# Editing a minibinder against ribosomal protein bS6m

The target is small ribosomal subunit protein bS6m from Hypocreomycetidae.

Target sequence: MLYEMIGIVRPGKIAEVKEIALAVGQIILNGGGVVRSIANWGVYDLPNPIVRHQIQHRQGHYFVMRYDASTGVHEEIRSNMRLDPRVVRTGHVKLGDGKLSSLVKYGPVYWKNGSNV

Starting binder: SKSLYDRYRKIYRREGKRLAAENYKDAQKQVEEIEKRIDKIKKSGKYDENLEDAEKELNIAKQEFDIAEIMFYIYLSSLLLQ

Modelled complex:
């Protein structure tokens, strides 16, 4: 199944974004999946401040991953993101209807920032 | 359809490492080229719009390098687990 995760990481250390993206990518590939793309959107104001682990966040570092994985791998990723204190918030979307024809319309694997046409 | 999906995954996992390595190498070269250009501009003493544009370009190239690095290490680790 094709999924998209938008991750919002506490700002200030790009290394934390890299570590989180690497950990998620390893879960995906270890589960027999594929990482299609990673996008780095950068630091933005949150629509509303978010309190996470007793720290108020007004900004977050946004990154996006598109990947193919089983439902079980997807749930493992969601679980890990909920437990990571560096993660302010995540959003998760299942793309397409799970058939190969719908998966092709979201394009091939891209290794450049944010490009998917 | 599961058989086609498995073939898709195997191809992209195999090609993914090679493409990620190429992109990582290209992204590194891009950063180095821009850094050299900025160094030349600074040594010339011409702190103008060209320097500002080059520094914006460097920031973009460093973001692309960060992504390329992550993608490369993701796919490198998967080959060690086969």
């Amino acid at each position: 199944m094709l999924y998209e995760m938008i991750g919002i990481v506490r700002p200030g250390k790009i290394a934390e974004v890299k570590e989180i993206a690497l950990a998620v990518g390893q879960i995906i590939l270890n589960g027999g999946g594929v990482v299609r793309s990673i996008a780095n959107w950068g630091v933005y104001d949150l629509p509303n401040p978010i309190v996470r682990h007793q720290i108020q966040h007004r900004q977050g570092h946004y990154f996006v991953m598109r990947y193919d994985a089983s439902t079980g791998v997807h749930e493992e990723i969601r679980s890990n993101m909920r437990l990571d204190p560096r993660v302010v918030r995540t959003g998760h979307v299942k793309l397409g209807d799970g058939k190969l024809s719908s998966l092709v319309k979201y394009g091939p694997v891209y290794w450049k920032n944010g490009s998917n046409v | 359809s599961k058989s086609l999906y498995d073939r898709y995954r195997k191809i992209y996992r195999r090609e993914g490492k090679r493409l990620a390595a190429e992109n990582y190498k290209d992204a590194q070269k891009q950063v180095e080229e821009i850094e050299k250009r900025i160094d030349k501009i600074k040594k010339s003493g011409k702190y103008d719009e060209n320097l500002e544009d080059a520094e914006k370009e460097l920031n973009i190239a460093k973001q692309e390098f960060d992504i390329a690095e992550i993608m490369f290490y993701i796919y490198l680790s998967s080959l060690l687990l086969q």

Every structure and binding outcome here is a computed prediction, and none has been measured.

## The target's G32–V34 segment and K18

Trial 1 applies Y8V/R9E/L81T to the starting binder, and predicted binding is weaker. Binder R9 originally hydrogen-bonds to the backbone of target G32 and rests against V34, while the other two positions contribute little contact. That makes the charge reversal a plausible cause, but the variant cannot be placed reliably enough to tell.

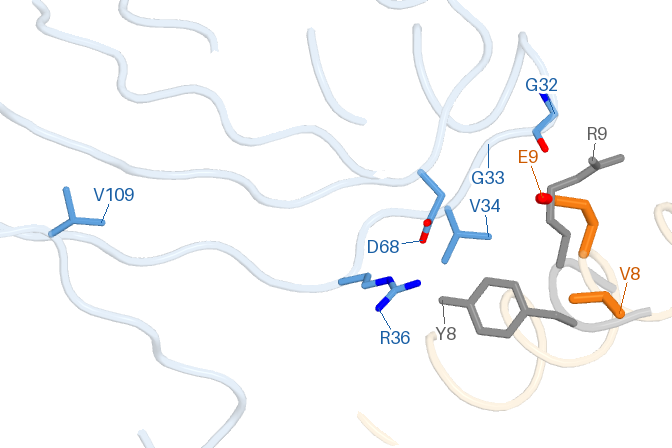
R9E and Y8V near target G32, V34 and D68, with old side chains in gray, new ones in orange and target residues in blue. Here and below, any dashes link polar atoms that lie close in one sampled model; the text follows the consensus of the predictions, so the two can differ.

Trial 2, Y8E/R13H/E69L, also scores below the start. Binder H13 keeps arginine's hydrogen bond to the target's G33 backbone but loses the one to L29, and E8 only grazes target L100. Uncharged binder L69 gives up a salt bridge to target K18. Either lost polar contact could matter.

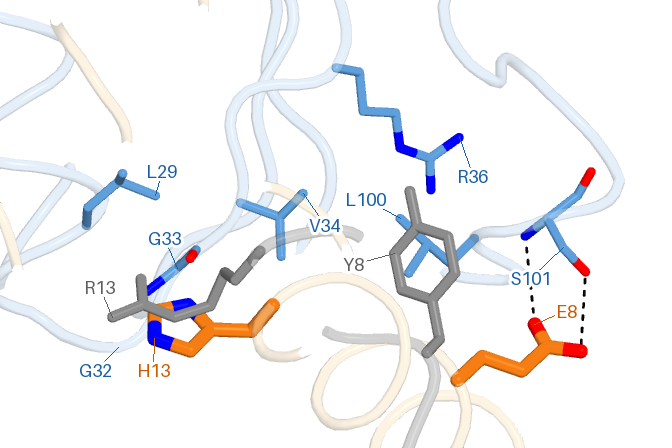
R13H and Y8E with target L29, G32, G33 and L100.

With Q63N/I70V in trial 3, computed binding goes up. Binder Q63 hardly meets the target, whereas the shorter N63 hydrogen-bonds to target N40, including its backbone. Binder V70 still sits against target K18 and A21 but no longer reaches I38. The new bonds may explain the gain, though neither edit is tested alone. Both are carried forward in the best design so far.

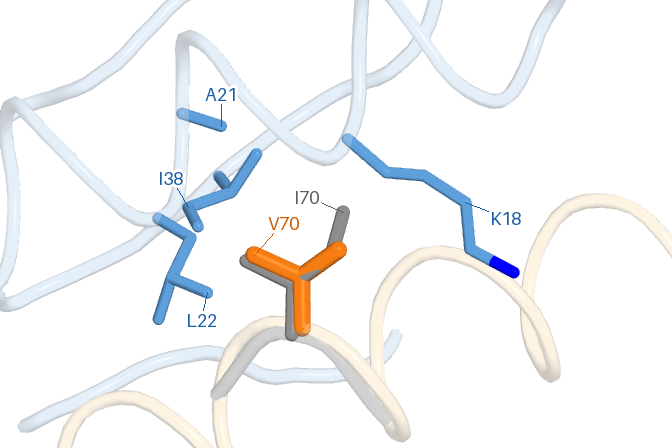
I70V among target K18, A21, L22 and I38.

## The hydrophobic patch around target V35 and I38

Trial 4 makes L4A/Y5D/Y75S, and predicted binding is much weaker. Binder Y75 lies across target L29, V35 and W111 and hydrogen-bonds to the V35 backbone, while serine merely brushes L29. Binder A4 and D5 keep only faint contact with target L100. Removing bulk probably leaves both hydrophobic areas poorly covered.

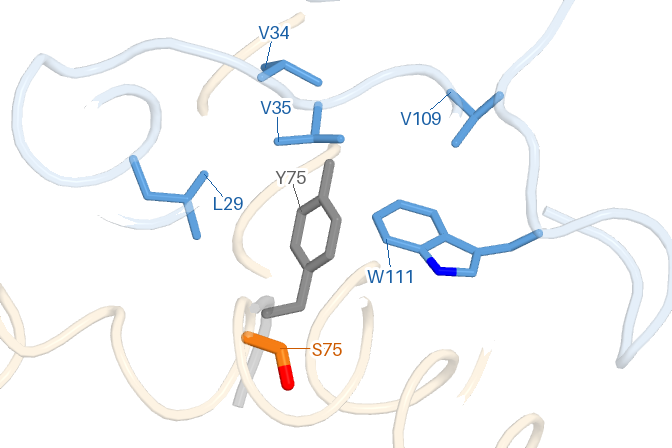
Y75S beside target L29, V35 and W111.

In trial 5, D66N/M71N scores far below the best design so far, and no dependable binding position emerges. Binder D66 loses the charge it pairs with target K18. M71, which nestles among target V35, I38 and W111, becomes a short polar amide that presumably suits this greasy site badly.

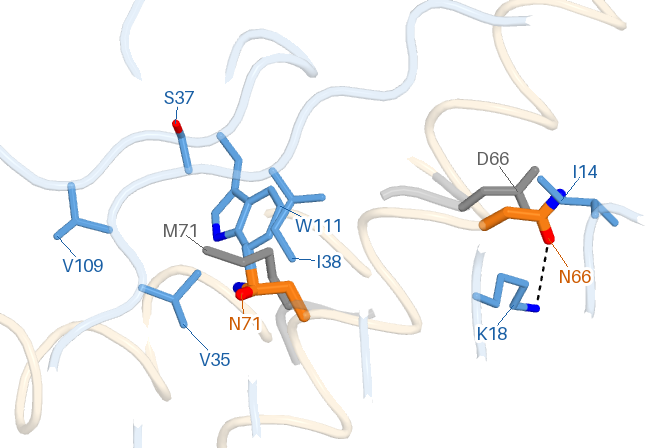
M71N and D66N with target K18, V35, I38 and W111.

Trial 6, Y5F/D66P/A68I, is predicted to be harmful. Without its hydroxyl, binder residue 5 loses a hydrogen bond to the target's M1 backbone and leans on L100 instead of L103. Binder P66 touches target I14 and K18 but cannot form the salt bridge, and proline may distort the second helix. Nearby N63 loses some contact with target N40, while binder I68 stays off the interface.

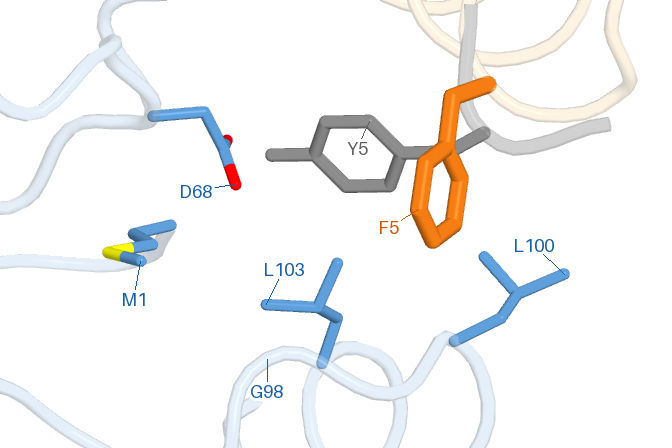
Y5F near target M1, L100 and L103.

Computed binding goes down sharply with M71W/F72I/Y75L in trial 7. Binder W71 meets target S37 and I38, abandoning V35 and W111. Binder L75 loses tyrosine's backbone hydrogen bond and scarcely reaches target L29, and position 72 has no lasting contact either way. The whole binder shifts, suggesting that this patch needs a particular shape as well as hydrophobicity.

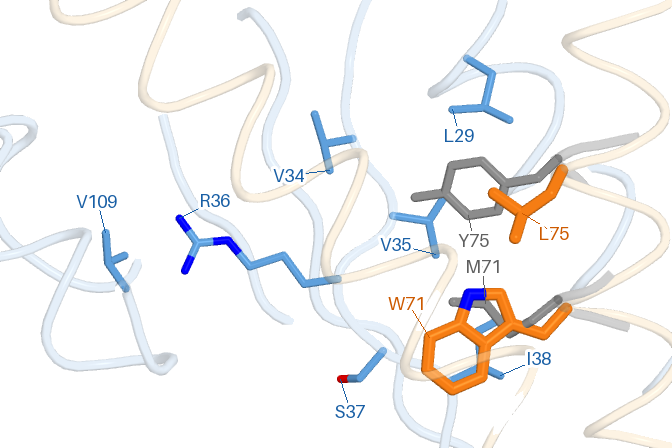
M71W and Y75L against target L29, V35, S37 and I38.

Trial 8's D66V/E69Q/M71K is far less likely to bind, by the model, and has no trustworthy docked structure. Both binder acids that pair with target K18 are gone, and lysine brings a charge to methionine's hydrophobic site. Either change could be costly.

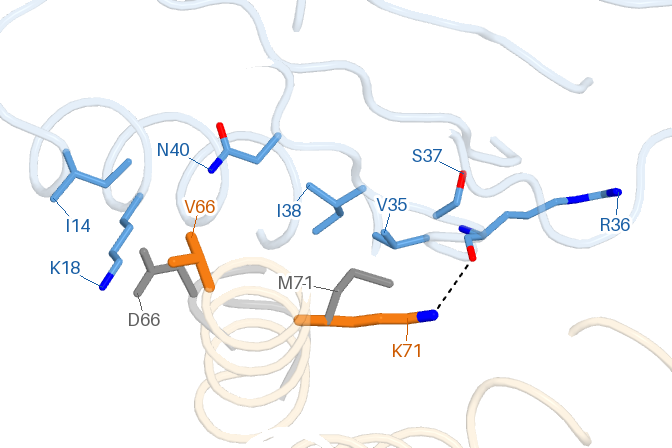
M71K and D66V near target K18, V35, R36 and I38.

## The surface around target L29

In trial 9, R13Y/Y73H/L81D makes predicted binding much weaker. Binder R13 runs along target G32 to V34 and hydrogen-bonds to the L29 and G33 backbone, whereas tyrosine simply rests on L29. Binder D81 loses leucine's contact with target N30, and position 73 remains marginal. Arginine's long reach and multiple donors probably suit the exposed backbone here.

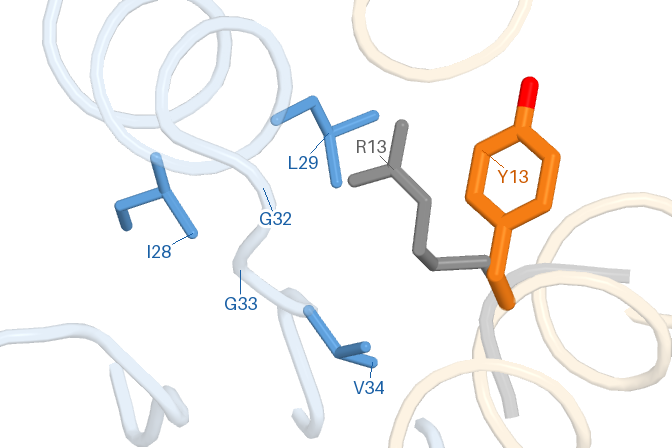
R13Y beside target L29, G32, G33 and V34.

Trial 10, R13Q/A68R/L81D, scores below the best design so far. Binder Q13 retains only the bond to target G33, and neither R68 nor D81 on the binder engages the target. That surviving bond might explain why the drop is smaller than in trial 9, although another edit differs too.

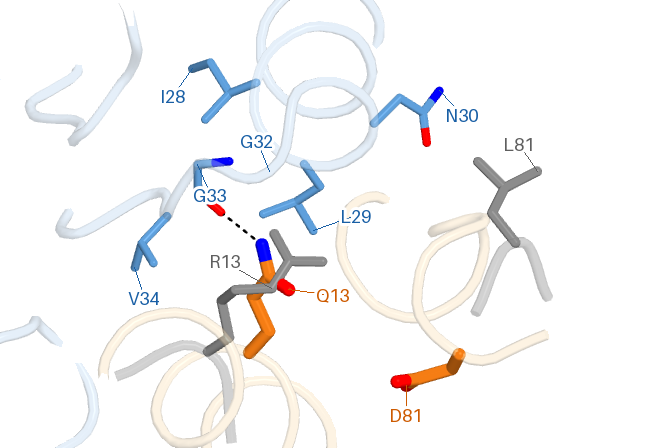
R13Q and L81D with target L29, N30 and G33.

Y8H/R13K/A68P, in trial 11, is predicted to be very harmful, and the binder's placement becomes uncertain. The edits alter the ring that touches target L100 and the arginine that holds the target backbone. Binder position 68 has no regular target contact, but a proline there could disrupt the helix carrying much of the interface.

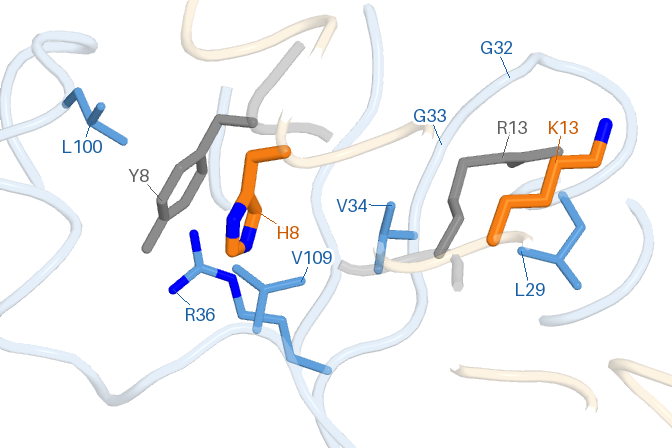
R13K and Y8H near target L29, G33 and L100.

Trial 12 introduces A20M/I74S/Y75I, and computed binding goes down steeply. Binder I74 normally fits against target L22, G25 and L29, where glycine leaves room for a close approach, while binder A20 only skims target W111. The new contacts cannot be read reliably, but losing both the isoleucine's bulk and the neighboring tyrosine is a likely cause.

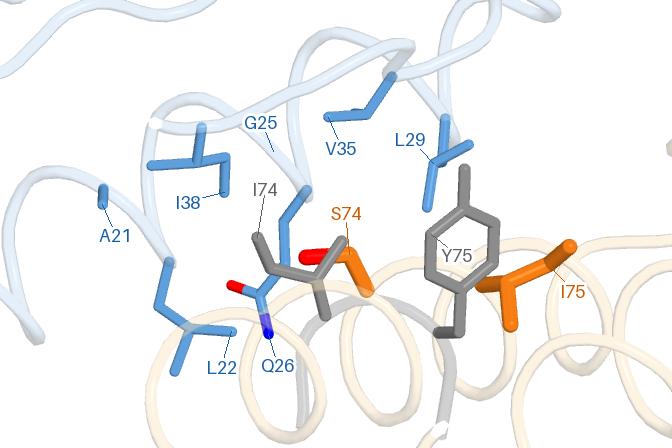
I74S and Y75I against target L22, G25, L29 and V35.

With V70Y/I74Y/L81H, trial 13 scores far below the best design so far, again without a credible bound arrangement. Binder V70 and I74 lie close against the target helix at A21 and G25, so two tyrosines may simply not fit. Replacing the leucine beside target N30 could also contribute.

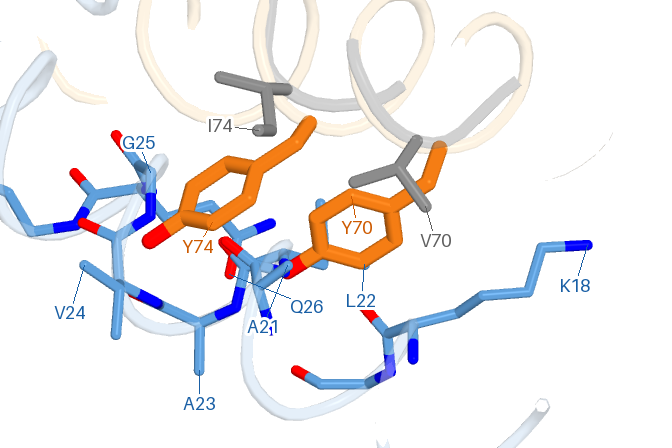
I74Y and V70Y, laid onto the earlier design's pose, with target K18, A21, L22 and G25.

## The edges near target N40, W111 and L100

Trial 14, Y5A/L19E/N63V, is less likely to bind, by the model. Binder V63 still touches target N40 but makes no hydrogen bond to it, and binder A5 gives up target M1 and L103. The binder shifts, and its residues 19, 23, 71 and 75 all lose target W111. With losses this widespread, no single edit can be blamed.

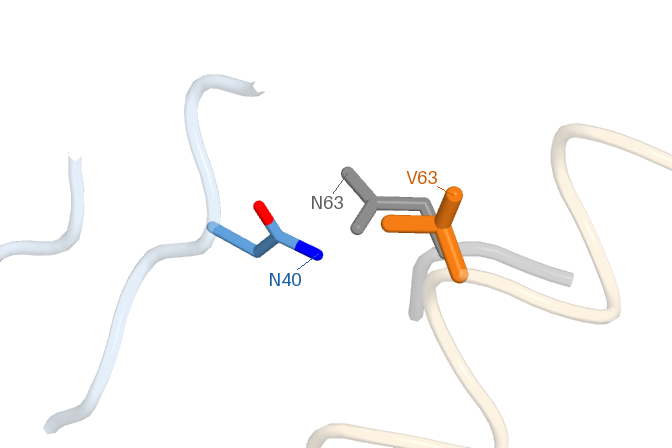
N63V beside target N40.

Trial 15 makes I11A/Y12E/D26E, and predicted binding is stronger. Binder E12 keeps tyrosine's contact with target V34 and trades P108 for V109, while binder positions 11 and 26 stay off the interface. Elsewhere, binder Y8 gains target L103, R13 moves a backbone bond from target L29 to G32, and N63 loses some contact with target N40. These mixed changes do not clearly explain the gain. All three edits join the best design so far.

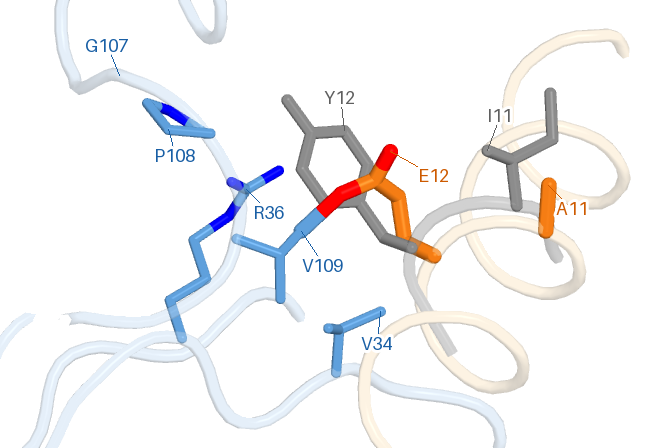
Y12E and I11A with target V34, R36, P108 and V109.

R13M/I67M/L81K in trial 16 is predicted to be strongly harmful. Binder M13 has no side-chain donors and loses the bonds to target G32 and G33. Binder M67 keeps target I38 and N40 but exchanges W111 for A39, and binder K81 hardly reaches target N30. The result fits a need for arginine at 13, though it does not isolate it.

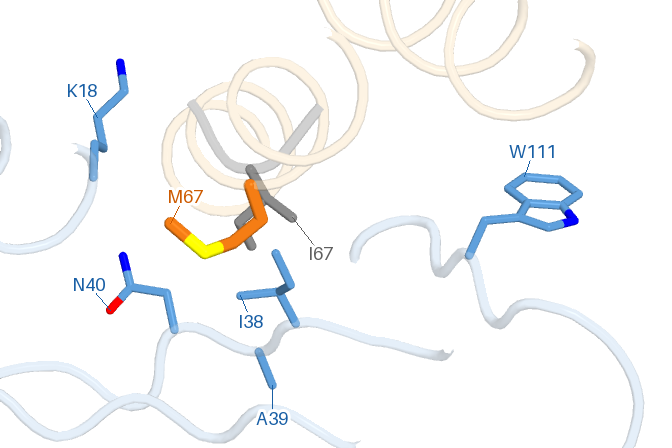
I67M among target I38, A39, N40 and W111.

In trial 17, Y8R/G16A/V70I leaves computed binding about the same. Binder I70 regains target I38, and A16 makes no consistent contact. Binder R8 keeps target L100 but loses L103 and tyrosine's hydrogen bond to R36, while binder R9 now sits near that like-charged target arginine. Gains and losses may cancel, or each may matter little. The edits are not kept.

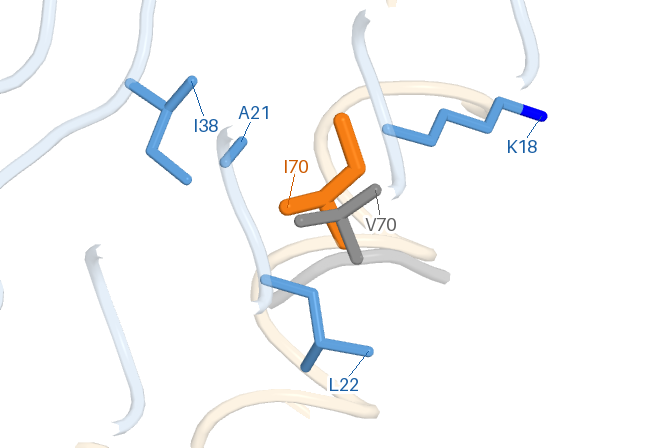
V70I with target K18, A21, L22 and I38.

Trial 18, L4F/L19F/A20L, is much less likely to bind, by the model. Binder F19 and L20 both settle against target Y110, F19 also meets W111, and binder E12 gains target W111 and a salt bridge to K112. Meanwhile, binder F4 loses target L100, and binder Y8 loses target R36 and L103. The added contacts apparently fail to make up for those displaced.

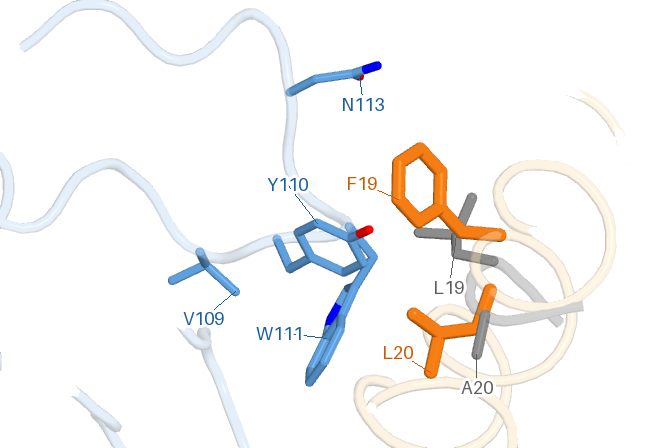
L19F and A20L beside target V109, Y110 and W111.

Trial 19, Y5V/L76K/L80N, scores above the best design so far, and its edits are kept. Binder V5 holds target L100 and L103 without a ring, though it no longer touches K99. Binder Y8 gains target V104 and loses its bond to R36. Binder positions 76 and 80 have no stable contact before or after. Polar residues may suit them better, but the contacts cannot show which edit helps.

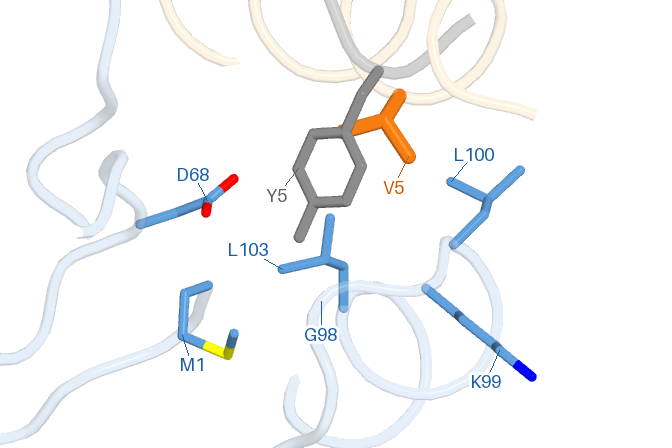
Y5V near target K99, L100 and L103.

## The interface as a whole

The overall best design comes from trial 19. It carries Y5V/I11A/Y12E/D26E/Q63N/I70V/L76K/L80N, has a confidently modelled interface, and its predicted binding is far stronger than the starting binder's.

Final sequence: SKSLVDRYRKAERREGKRLAAENYKEAQKQVEEIEKRIDKIKKSGKYDENLEDAEKELNIAKNEFDIAEVMFYIYKSSLNLQ

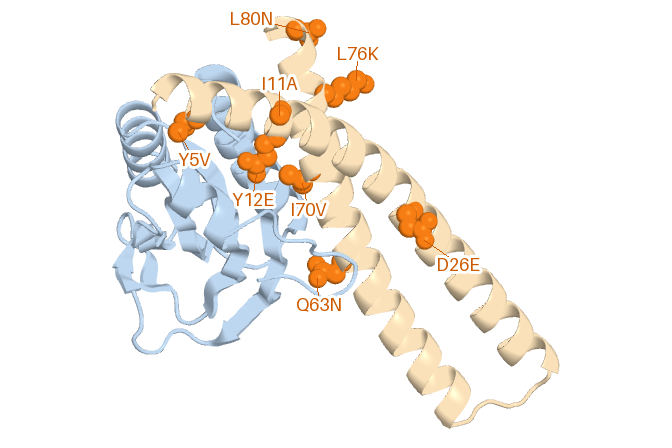
The final complex, with the target in pale blue, the binder in pale orange and side chains that differ from the start as orange spheres.

Since every trial combines edits, preferences at single positions are inferences. The predictions favor a closely fitted hydrophobic face on the binder's second helix. I67 and M71 cover target I38 and W111, valine or isoleucine at 70 meets target A21, and I74 lies over target G25. Binder Y75 supplies both a ring and a hydrogen bond to the target's V35 backbone. Around this face, the favored design has acids at 66 and 69 for target K18, asparagine at 63 for target N40, and leucine at 81 for target N30.

On the first helix, the predictions favor arginine at 13 for the backbone of target G32 and G33, and hydrophobic contact from binder V5 and Y8 around target L100 and L103. In the final model, binder R9 pairs with target D68, and binder E12 with target R36.

The predictions argue against polar replacements in the hydrophobic face, large rings at 70, 71 or 74, prolines within the second helix, and removal of the binder's R13 or the acids facing target K18. Extra bulk at the edges also fares poorly in the model, even where it adds contacts.